# Mutating a nanobody against a Streptomyces acetyltransferase

The target was a putative acetyltransferase from Streptomyces.

Target sequence: MTPVLHTERLTFRPYRPEDEDAFVGLLRDEEVCRWMGQERVPEADIRTLFRAILDDVYPQRLFDVWGLWQEDTFVGHAEVKKTGNVDGHELIAALAPPYWGRGLGTEVVRGLLRHAADNLGLKEAYGMVGADNAASLAMCRRLGFRHVRDVTGDDGTVTRLLVIPTTEPPANGDGTGTAGAAR

Starting nanobody, numbered sequentially: QVQLVESGGGLVQTGDSLRLSCAASGRSLSTFGMGWFRQAPGKERELVAAISFTGDITYYADFAKGRFTISRDNAKNMLYLRMSSLKPEDTAVYYCAAGYSVRYWRLAESFQYWGQGTQVTVSS

The predicted pose of the binder on its target:
Amino acid sequence: MTPVLHTERLTFRPYRPEDEDAFVGLLRDEEVCRWMGQERVPEADIRTLFRAILDDVYPQRLFDVWGLWQEDTFVGHAEVKKTGNVDGHELIAALAPPYWGRGLGTEVVRGLLRHAADNLGLKEAYGMVGADNAASLAMCRRLGFRHVRDVTGDDGTVTRLLVIPTTEPPANGDGTGTAGAAR
Amino acid sequence: QVQLVESGGGLVQTGDSLRLSCAASGRSLSTFGMGWFRQAPGKERELVAAISFTGDITYYADFAKGRFTISRDNAKNMLYLRMSSLKPEDTAVYYCAAGYSVRYWRLAESFQYWGQGTQVTVSS
């Protein structure tokens, strides 16, 4: 069962049927699609994915997936799931545009890393970020992600495969990730 | 989980057509985005084609455009790849893949389940 998680400002909550329109709205937002480096897909495909999360992913415990909430306001999406190309798990996060630039992306990733370590027993996790997404790459460097390799898509786009330990070394929690900017 | 089994590979001549099939068991394909990938000896696995949950969106690698067609039959729990105008450079092991993804379906990392592959060999 995907657990409820909490960070300083966010609740990670498993999706409910009434969350479908919020999920669709996030994933069809043009700025969100641009940030994720993907074309906007038909609404029907996104609704099918949402139904599969409720009907297949959660009951069969296939992977963890959440809506992100600031109190009663939906602000984004998060996942931790096994990938097919590496023996490991990928972290996925997307925030609605009004919530960008506030350090929430860093907060989400740290919450996912804590979950990966504490609840999944993972020693490391992966991220995939478009090579042209300087803001996300900068955030990932500040978090301690290291570059593994580039993945070139069939359309020439380059995605960076990144890796991070699920636990930070002891001794340093000073100020990193609390800034409201993408740095 | 889901099991994926490819079939329809074999030895063919340059210019021939071939249809690959992927049978799924254990779960309905209607809940997955699907793709075909291929891997030639000494090369990395590469996208051939991908198709969304409903089939409304398809993606093709440049080498496949105009020659290959991906399709799905959710009622039969099948994915297909029709290949025409085959060339020796199409020689590879072809893999069926399935995944749940909010991300770009053109990347192998977006797929969690893979078949064992079927060999296609195109002689000159």

Every structure and binding effect here is a computed prediction, plausible but never measured.

## 1. T54G+Y100D+S101K

We began with three binder positions. T54, in CDR2, hydrogen-bonded to the target's D45. In CDR3, Y100 nestled among the target's A52, V57, L62 and F63, while S101 grazed its L49 and K81.

The design was expected to be a much weaker binder than the starting baseline, and no reliable bound structure emerged. Replacing an aromatic ring with a charge in a greasy pocket is a likely cause, though the mutations cannot be separated.

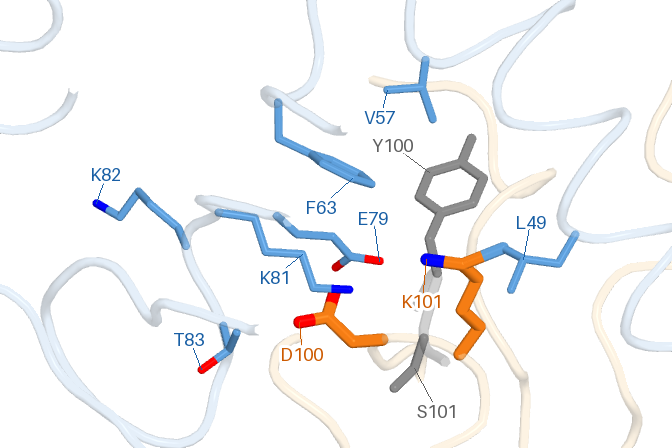
Y100D+S101K near the target's L49, V57, F63 and K81, with old side chains gray, new ones orange and target residues blue. In every panel, a dashed line is a polar contact in that particular model; the text goes by what most predictions agree on, which may be fewer bonds.

## 2. R27Y

The binder's R27, in CDR1, lay against the target's Q60 and hydrogen-bonded to it. Tyrosine here was predicted to be severely damaging, and the nanobody could no longer be placed with confidence. Perhaps a rigid, neutral ring could not replace a flexible cation near the target's acidic D56.

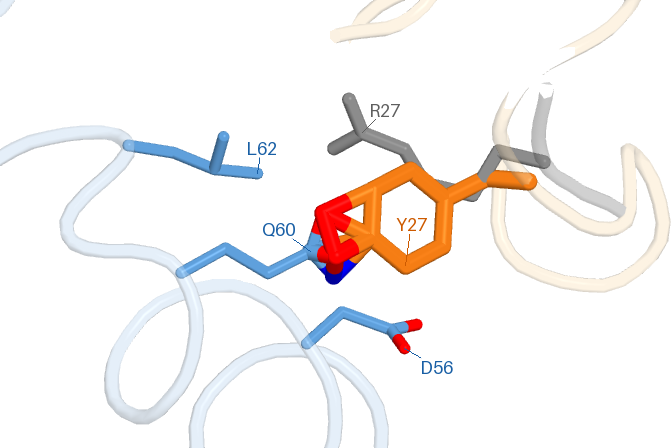
R27Y with the target's D56, Q60 and L62.

## 3. R103P+R106S+Y113F

All three mutations fell in CDR3. R103 formed a salt bridge with the target's E90 and a hydrogen bond to its M128 backbone. R106 paired with the target's D154 and D155, and Y113 brushed its L62.

Together they were predicted to weaken binding sharply, again leaving no trustworthy complex. Two charges facing acidic residues had gone, and proline may also have distorted the loop.

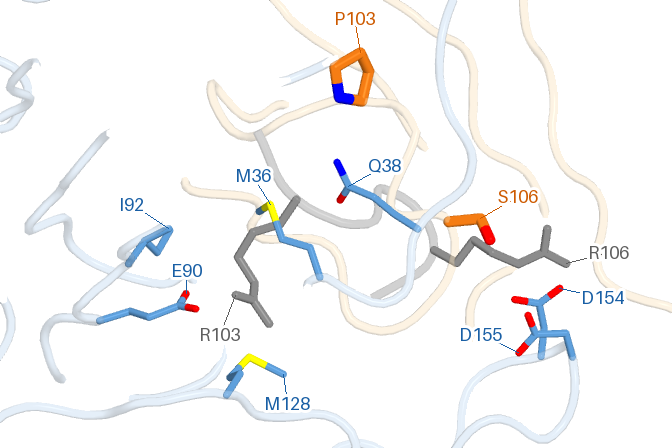
R103P+R106S, laid onto the earlier design's pose, with the target's M36, E90, M128, D154 and D155.

## 4. I57S

In CDR2, I57 rested on the target's P42. Shrinking it to serine was predicted to be tolerated, with no real gain, so the baseline stayed. Serine only skimmed the target's P42 and D45, while the binder's Y59 picked up a hydrogen bond to the target's D154. Either the isoleucine contributed little or contacts elsewhere compensated.

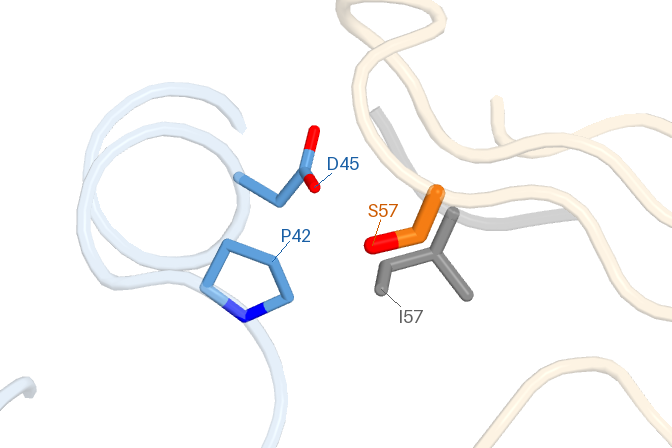
I57S beside the target's P42 and D45.

## 5. F111Y

Next came a single added hydroxyl on F111, a CDR3 residue in faint contact with the target's T83 and G84. This design was expected to be a much stronger binder, and it became the baseline.

The backbone of Y111 now hydrogen-bonded to that of the target's G84. The binder's Q1 and Y104 gained hydrogen bonds to the target's Q60 and G130, respectively, while its V102 lost one to Q38. The hydroxyl itself had no evident target partner, so it may have worked indirectly, by settling the loop.

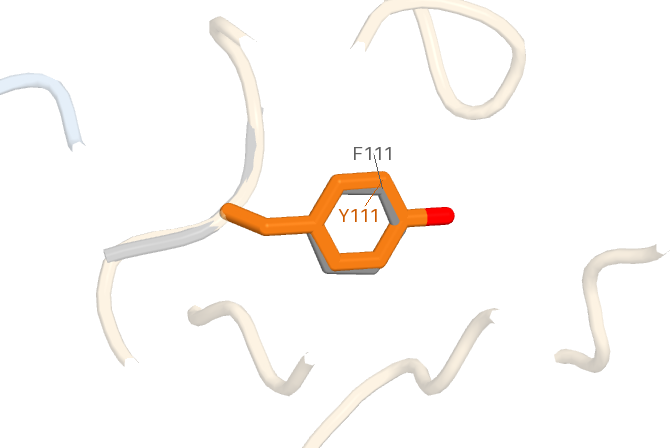
F111Y, with no target residue close enough to be drawn.

## 6. F53R

The CDR2 residue F53 lay across the target's D45, T48 and L49, on a helix, with a backbone hydrogen bond to D45. Arginine was predicted to weaken binding, and we kept phenylalanine.

R53 preserved those contacts and added a salt bridge to D45, but the binder's S52 lost its hydrogen bond to that same aspartate. The new charge pair may simply have displaced an existing interaction.

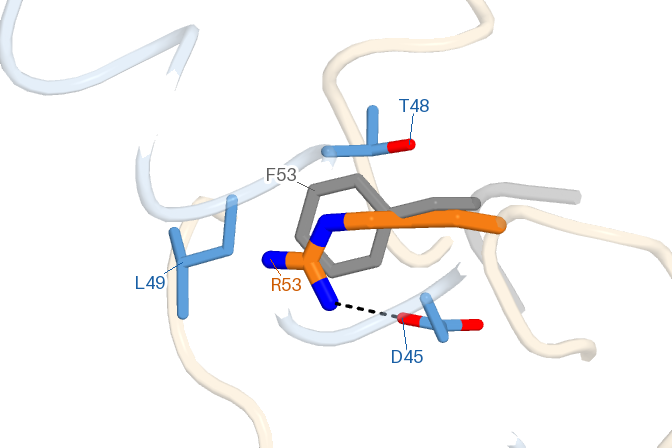
F53R against the target's D45, T48 and L49.

## 7. G55S

G55, also in CDR2, had no lasting contact with the target. The mutation was predicted to leave binding essentially unchanged and was not retained. Serine made no steady contact either, suggesting that this spot had room for a small side chain but nothing to offer it.

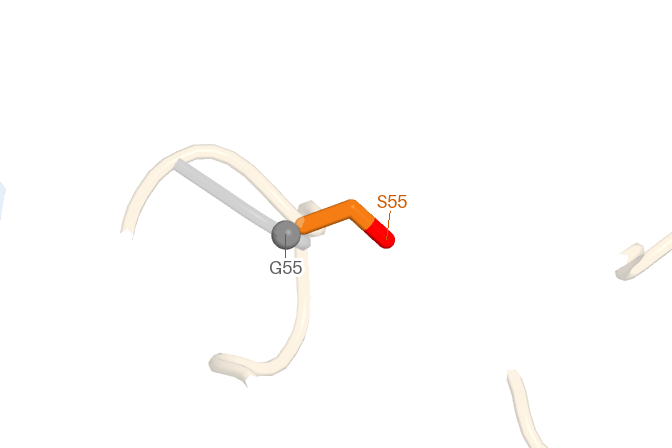
G55S, with no target residue within drawing range.

## 8. R27K+S30L+Y111H

In the baseline, the binder's R27 touched the target's Q60 and formed a salt bridge with its D56. S30, in CDR1, just reached the target's T48, and Y111 had its backbone bond to G84.

The combination was predicted to be highly damaging and was dropped. Lysine kept the salt bridge but lost Q60, leucine gained nothing, and histidine lost the G84 bond. Either loss might have mattered; keeping the charge at position 27 was not enough to protect this design.

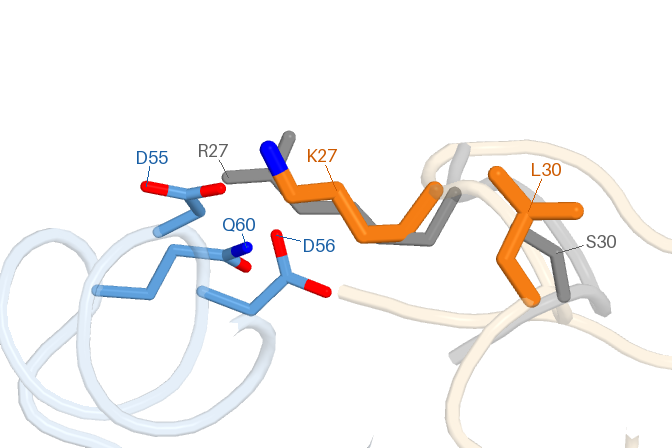
R27K+S30L near the target's D55, D56 and Q60.

## 9. F53V

We returned to the binder's F53, spread over the target's D45, T48 and L49. With valine, the design was expected to be a far weaker binder than the baseline. V53 kept the backbone hydrogen bond and still touched T48 and L49, but no longer lay against D45. A short, branched side chain probably covered too little of the helix, whereas arginine had at least offered length.

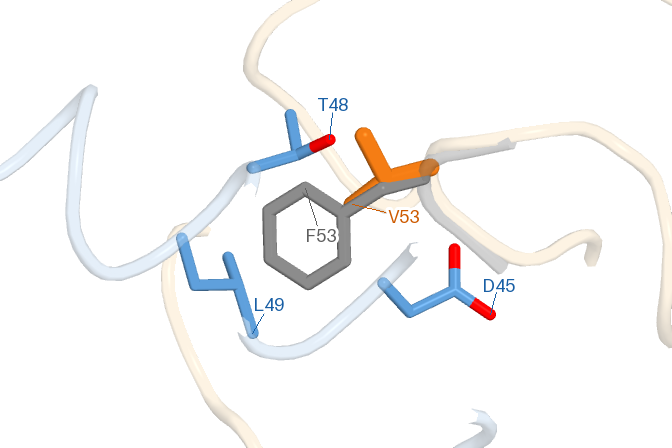
F53V facing the target's D45, T48 and L49.

## 10. Y113F

The binder's Y113 made only glancing contact with the target's L62. Removing its hydroxyl was predicted to be tolerated, and the baseline was unchanged. Phenylalanine touched L62 just as lightly. The hydroxyl seemed dispensable, which points toward the arginine replacements as the trouble in design 3.

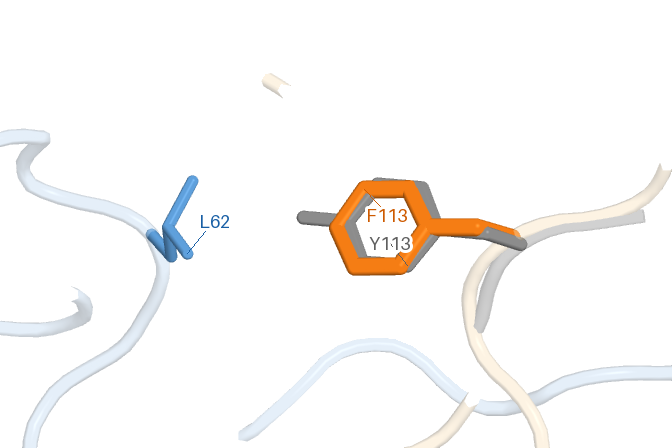
Y113F next to the target's L62.

## 11. S30A+S52Y+Y104I

This design altered all three binding loops. S30 grazed the target's T48, and S52 hydrogen-bonded to its D45. Y104 leaned on the target's G37, M128 and T159 and hydrogen-bonded to the backbone of G130.

The set was predicted to weaken binding and was not kept. A30 still grazed T48. Y52 touched the target's V41, P42 and D45 without the hydrogen bond, and the binder's F53 lost its backbone bond to D45 too. I104 switched to the target's Q38, while the binder's V102 gained contact with F23 and L27. Plausibly, the losses around D45 outweighed those gains.

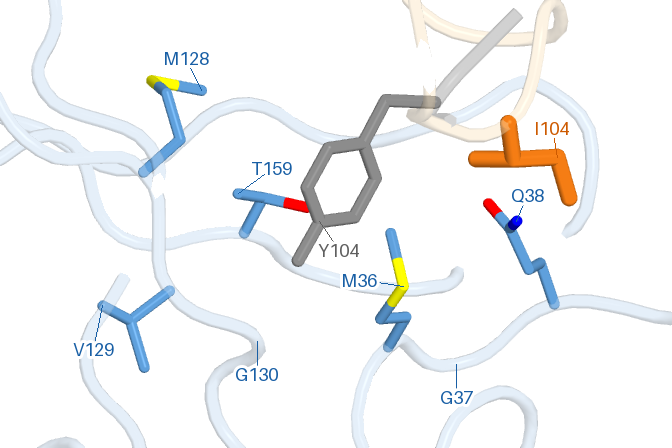
Y104I among the target's M36, G37, Q38, M128, G130 and T159.

## 12. Y104S+L107R+A108I

Within CDR3, Y104 lay against the target's G37, M128 and T159, L107 against its V151 and T159, and A108 at the edge of its N85. The three mutations were predicted to be advantageous, and all entered the baseline.

S104 touched the target's Q38 and made a backbone hydrogen bond to it. R107 hydrogen-bonded to the target's M36 backbone, and I108 brushed its G84 and N85. The binder's V102 gained the target's F23 and L27 and a backbone bond to Q38, though T54 loosened its hold on D45.

Design 11 had shown a similar shift, so removing the tyrosine may have let the loop reseat. That shift alone did not ensure a gain, however, and no single mutation can take the credit.

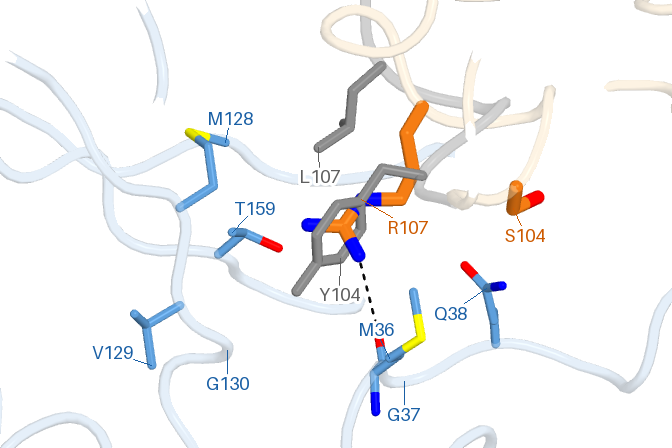
Y104S+L107R with the target's M36, G37, Q38, M128 and T159.

## 13. F53R+G55S+R106N

The binder's F53 still covered the target's D45, T48 and L49, G55 had no steady partner, and R106 formed a salt bridge with the target's D154. Binding was predicted to stay about level, so the baseline stood.

R53 covered the same helix and hydrogen-bonded to the D45 backbone, and the binder's T54 regained a bond to D45. Neither S55 nor N106 held a contact. Arginine's earlier cost at position 53 apparently depended on its surroundings.

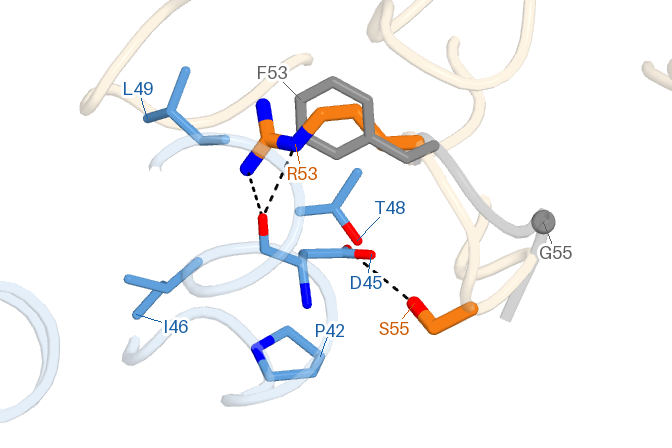
F53R+G55S near the target's P42, D45, T48 and L49.

## 14. Y111W

By now the binder's Y111 only skimmed the target's T83 and G84. Tryptophan was predicted to weaken binding greatly and was rejected. It made no steady target contact, but losing so light a touch hardly explains the result. Since tyrosine also outperformed phenylalanine, its particular size and hydroxyl may have supported the shape of CDR3.

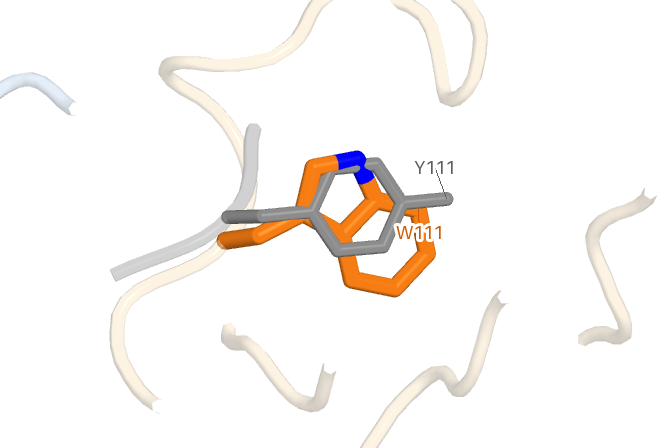
Y111W, with no target residue near enough to appear.

## 15. G33D

G33, in CDR1, had no persistent target contact. With aspartate there, the design was expected to be a much weaker binder and was discarded. D33 did not engage the target either, but the binder's S52 lost its hydrogen bond to the target's D45. A charged side chain where there had been none may have crowded the neighboring loops.

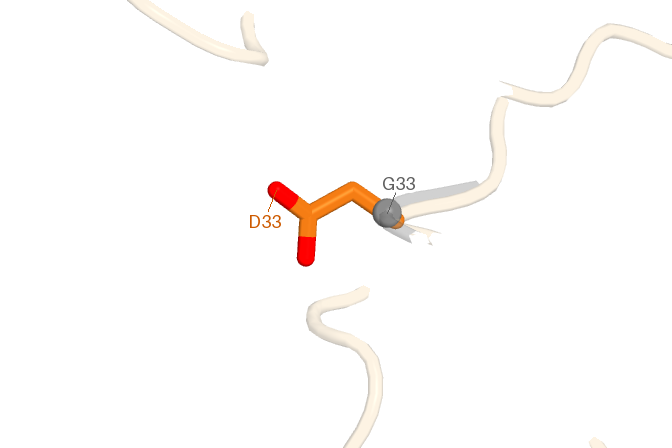
G33D, with no target residue close enough to show.

## 16. T31A

The CDR1 residue T31 touched the target's D56 and hydrogen-bonded to it. Alanine was predicted to be tolerated but was not adopted. It only brushed the target's A52 and D56, while the binder's R27 regained a hydrogen bond to Q60. The threonine's bond was probably modest in value or easily offset.

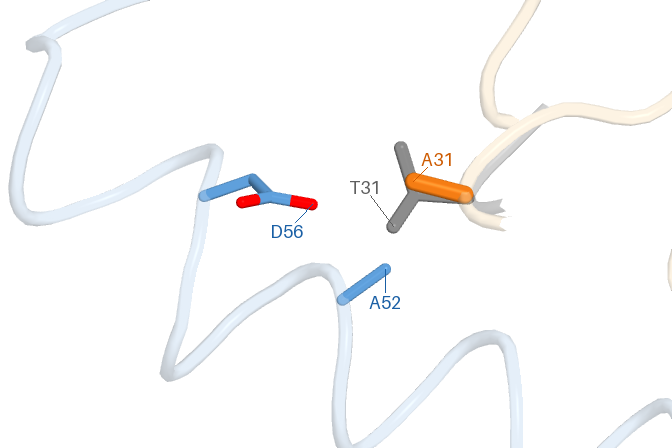
T31A beside the target's A52 and D56.

## 17. R27F+T31D+S52F

Here the binder's R27 rested on the target's Q60 and L62, while T31 and S52 hydrogen-bonded to the target's D56 and D45, respectively. The trio was predicted to be very damaging, and the baseline remained.

F27 lost steady contact, D31 put a negative charge beside the target's D56, and F52 touched V41 and D45 without a hydrogen bond. Charge repulsion and lost polar contacts could all have contributed.

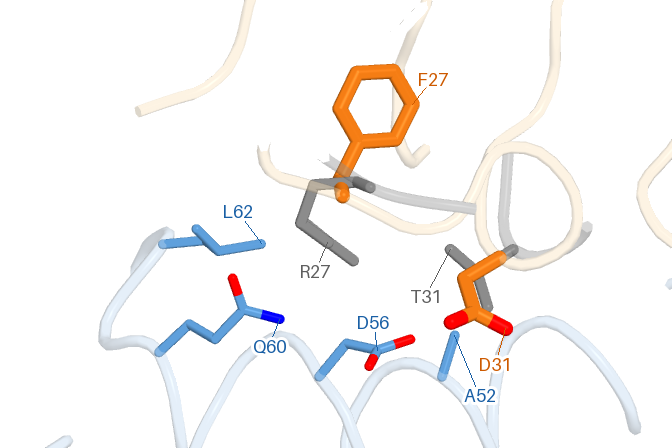
R27F+T31D with the target's A52, D56, Q60 and L62.

## 18. R106N

The binder's R106 formed a salt bridge with the target's D154. Asparagine was predicted to make little difference and was not carried forward. It just reached the target's D155, while the binder's T54 recovered a backbone bond to D45. The salt bridge thus appeared expendable, making R103P the leading, though unconfirmed, suspect in design 3.

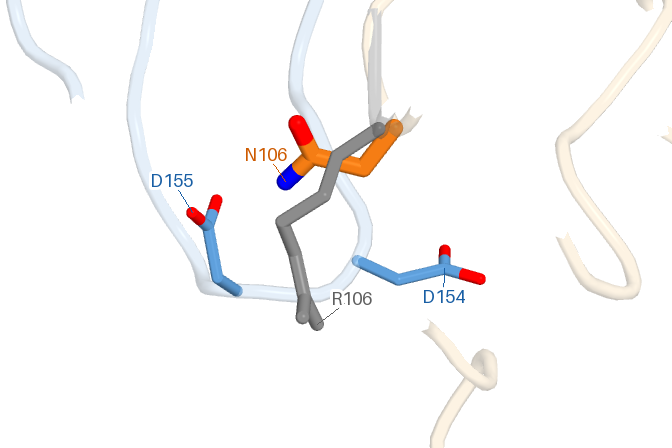
R106N near the target's D154 and D155.

## What the target wants from a binder

The best design overall was design 12, carrying F111Y+Y104S+L107R+A108I. It was expected to be a far stronger binder than the starting nanobody, and its interface was modelled with confidence.

Final sequence: QVQLVESGGGLVQTGDSLRLSCAASGRSLSTFGMGWFRQAPGKERELVAAISFTGDITYYADFAKGRFTISRDNAKNMLYLRMSSLKPEDTAVYYCAAGYSVRSWRRIESYQYWGQGTQVTVSS

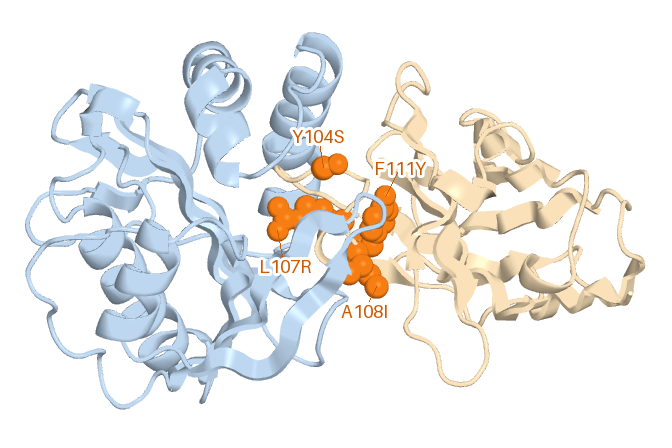
The final complex, target pale blue and binder pale orange, with side chains that differ from the start as orange spheres.

The predictions favored an interface carried mainly by CDR3. Aromatic Y100 filled the target's hydrophobic patch around V57, L62 and F63, V102 met its F23 and L27, and positively charged R103 paired with its E90, although none was tested alone. Tyrosine was the preferred residue at binder position 111. Small S104, long polar R107 and hydrophobic I108 were favored as a set.

In the other loops, the predictions favored a broad side chain at 53 to cover the target's helix, a small hydrogen-bond donor at 52 for the target's D45, arginine at 27 and glycine at 33. Binder positions 31, 55, 57, 106 and 113 accepted the small or conservative replacements tried singly.

The clearest things to avoid, by these predictions, were tyrosine at 27, aspartate at 33, valine at 53 and tryptophan at 111. Aromatics at 52, aspartate at 31 or 100 and proline at 103 were also suspect, but only on the evidence of combined mutations.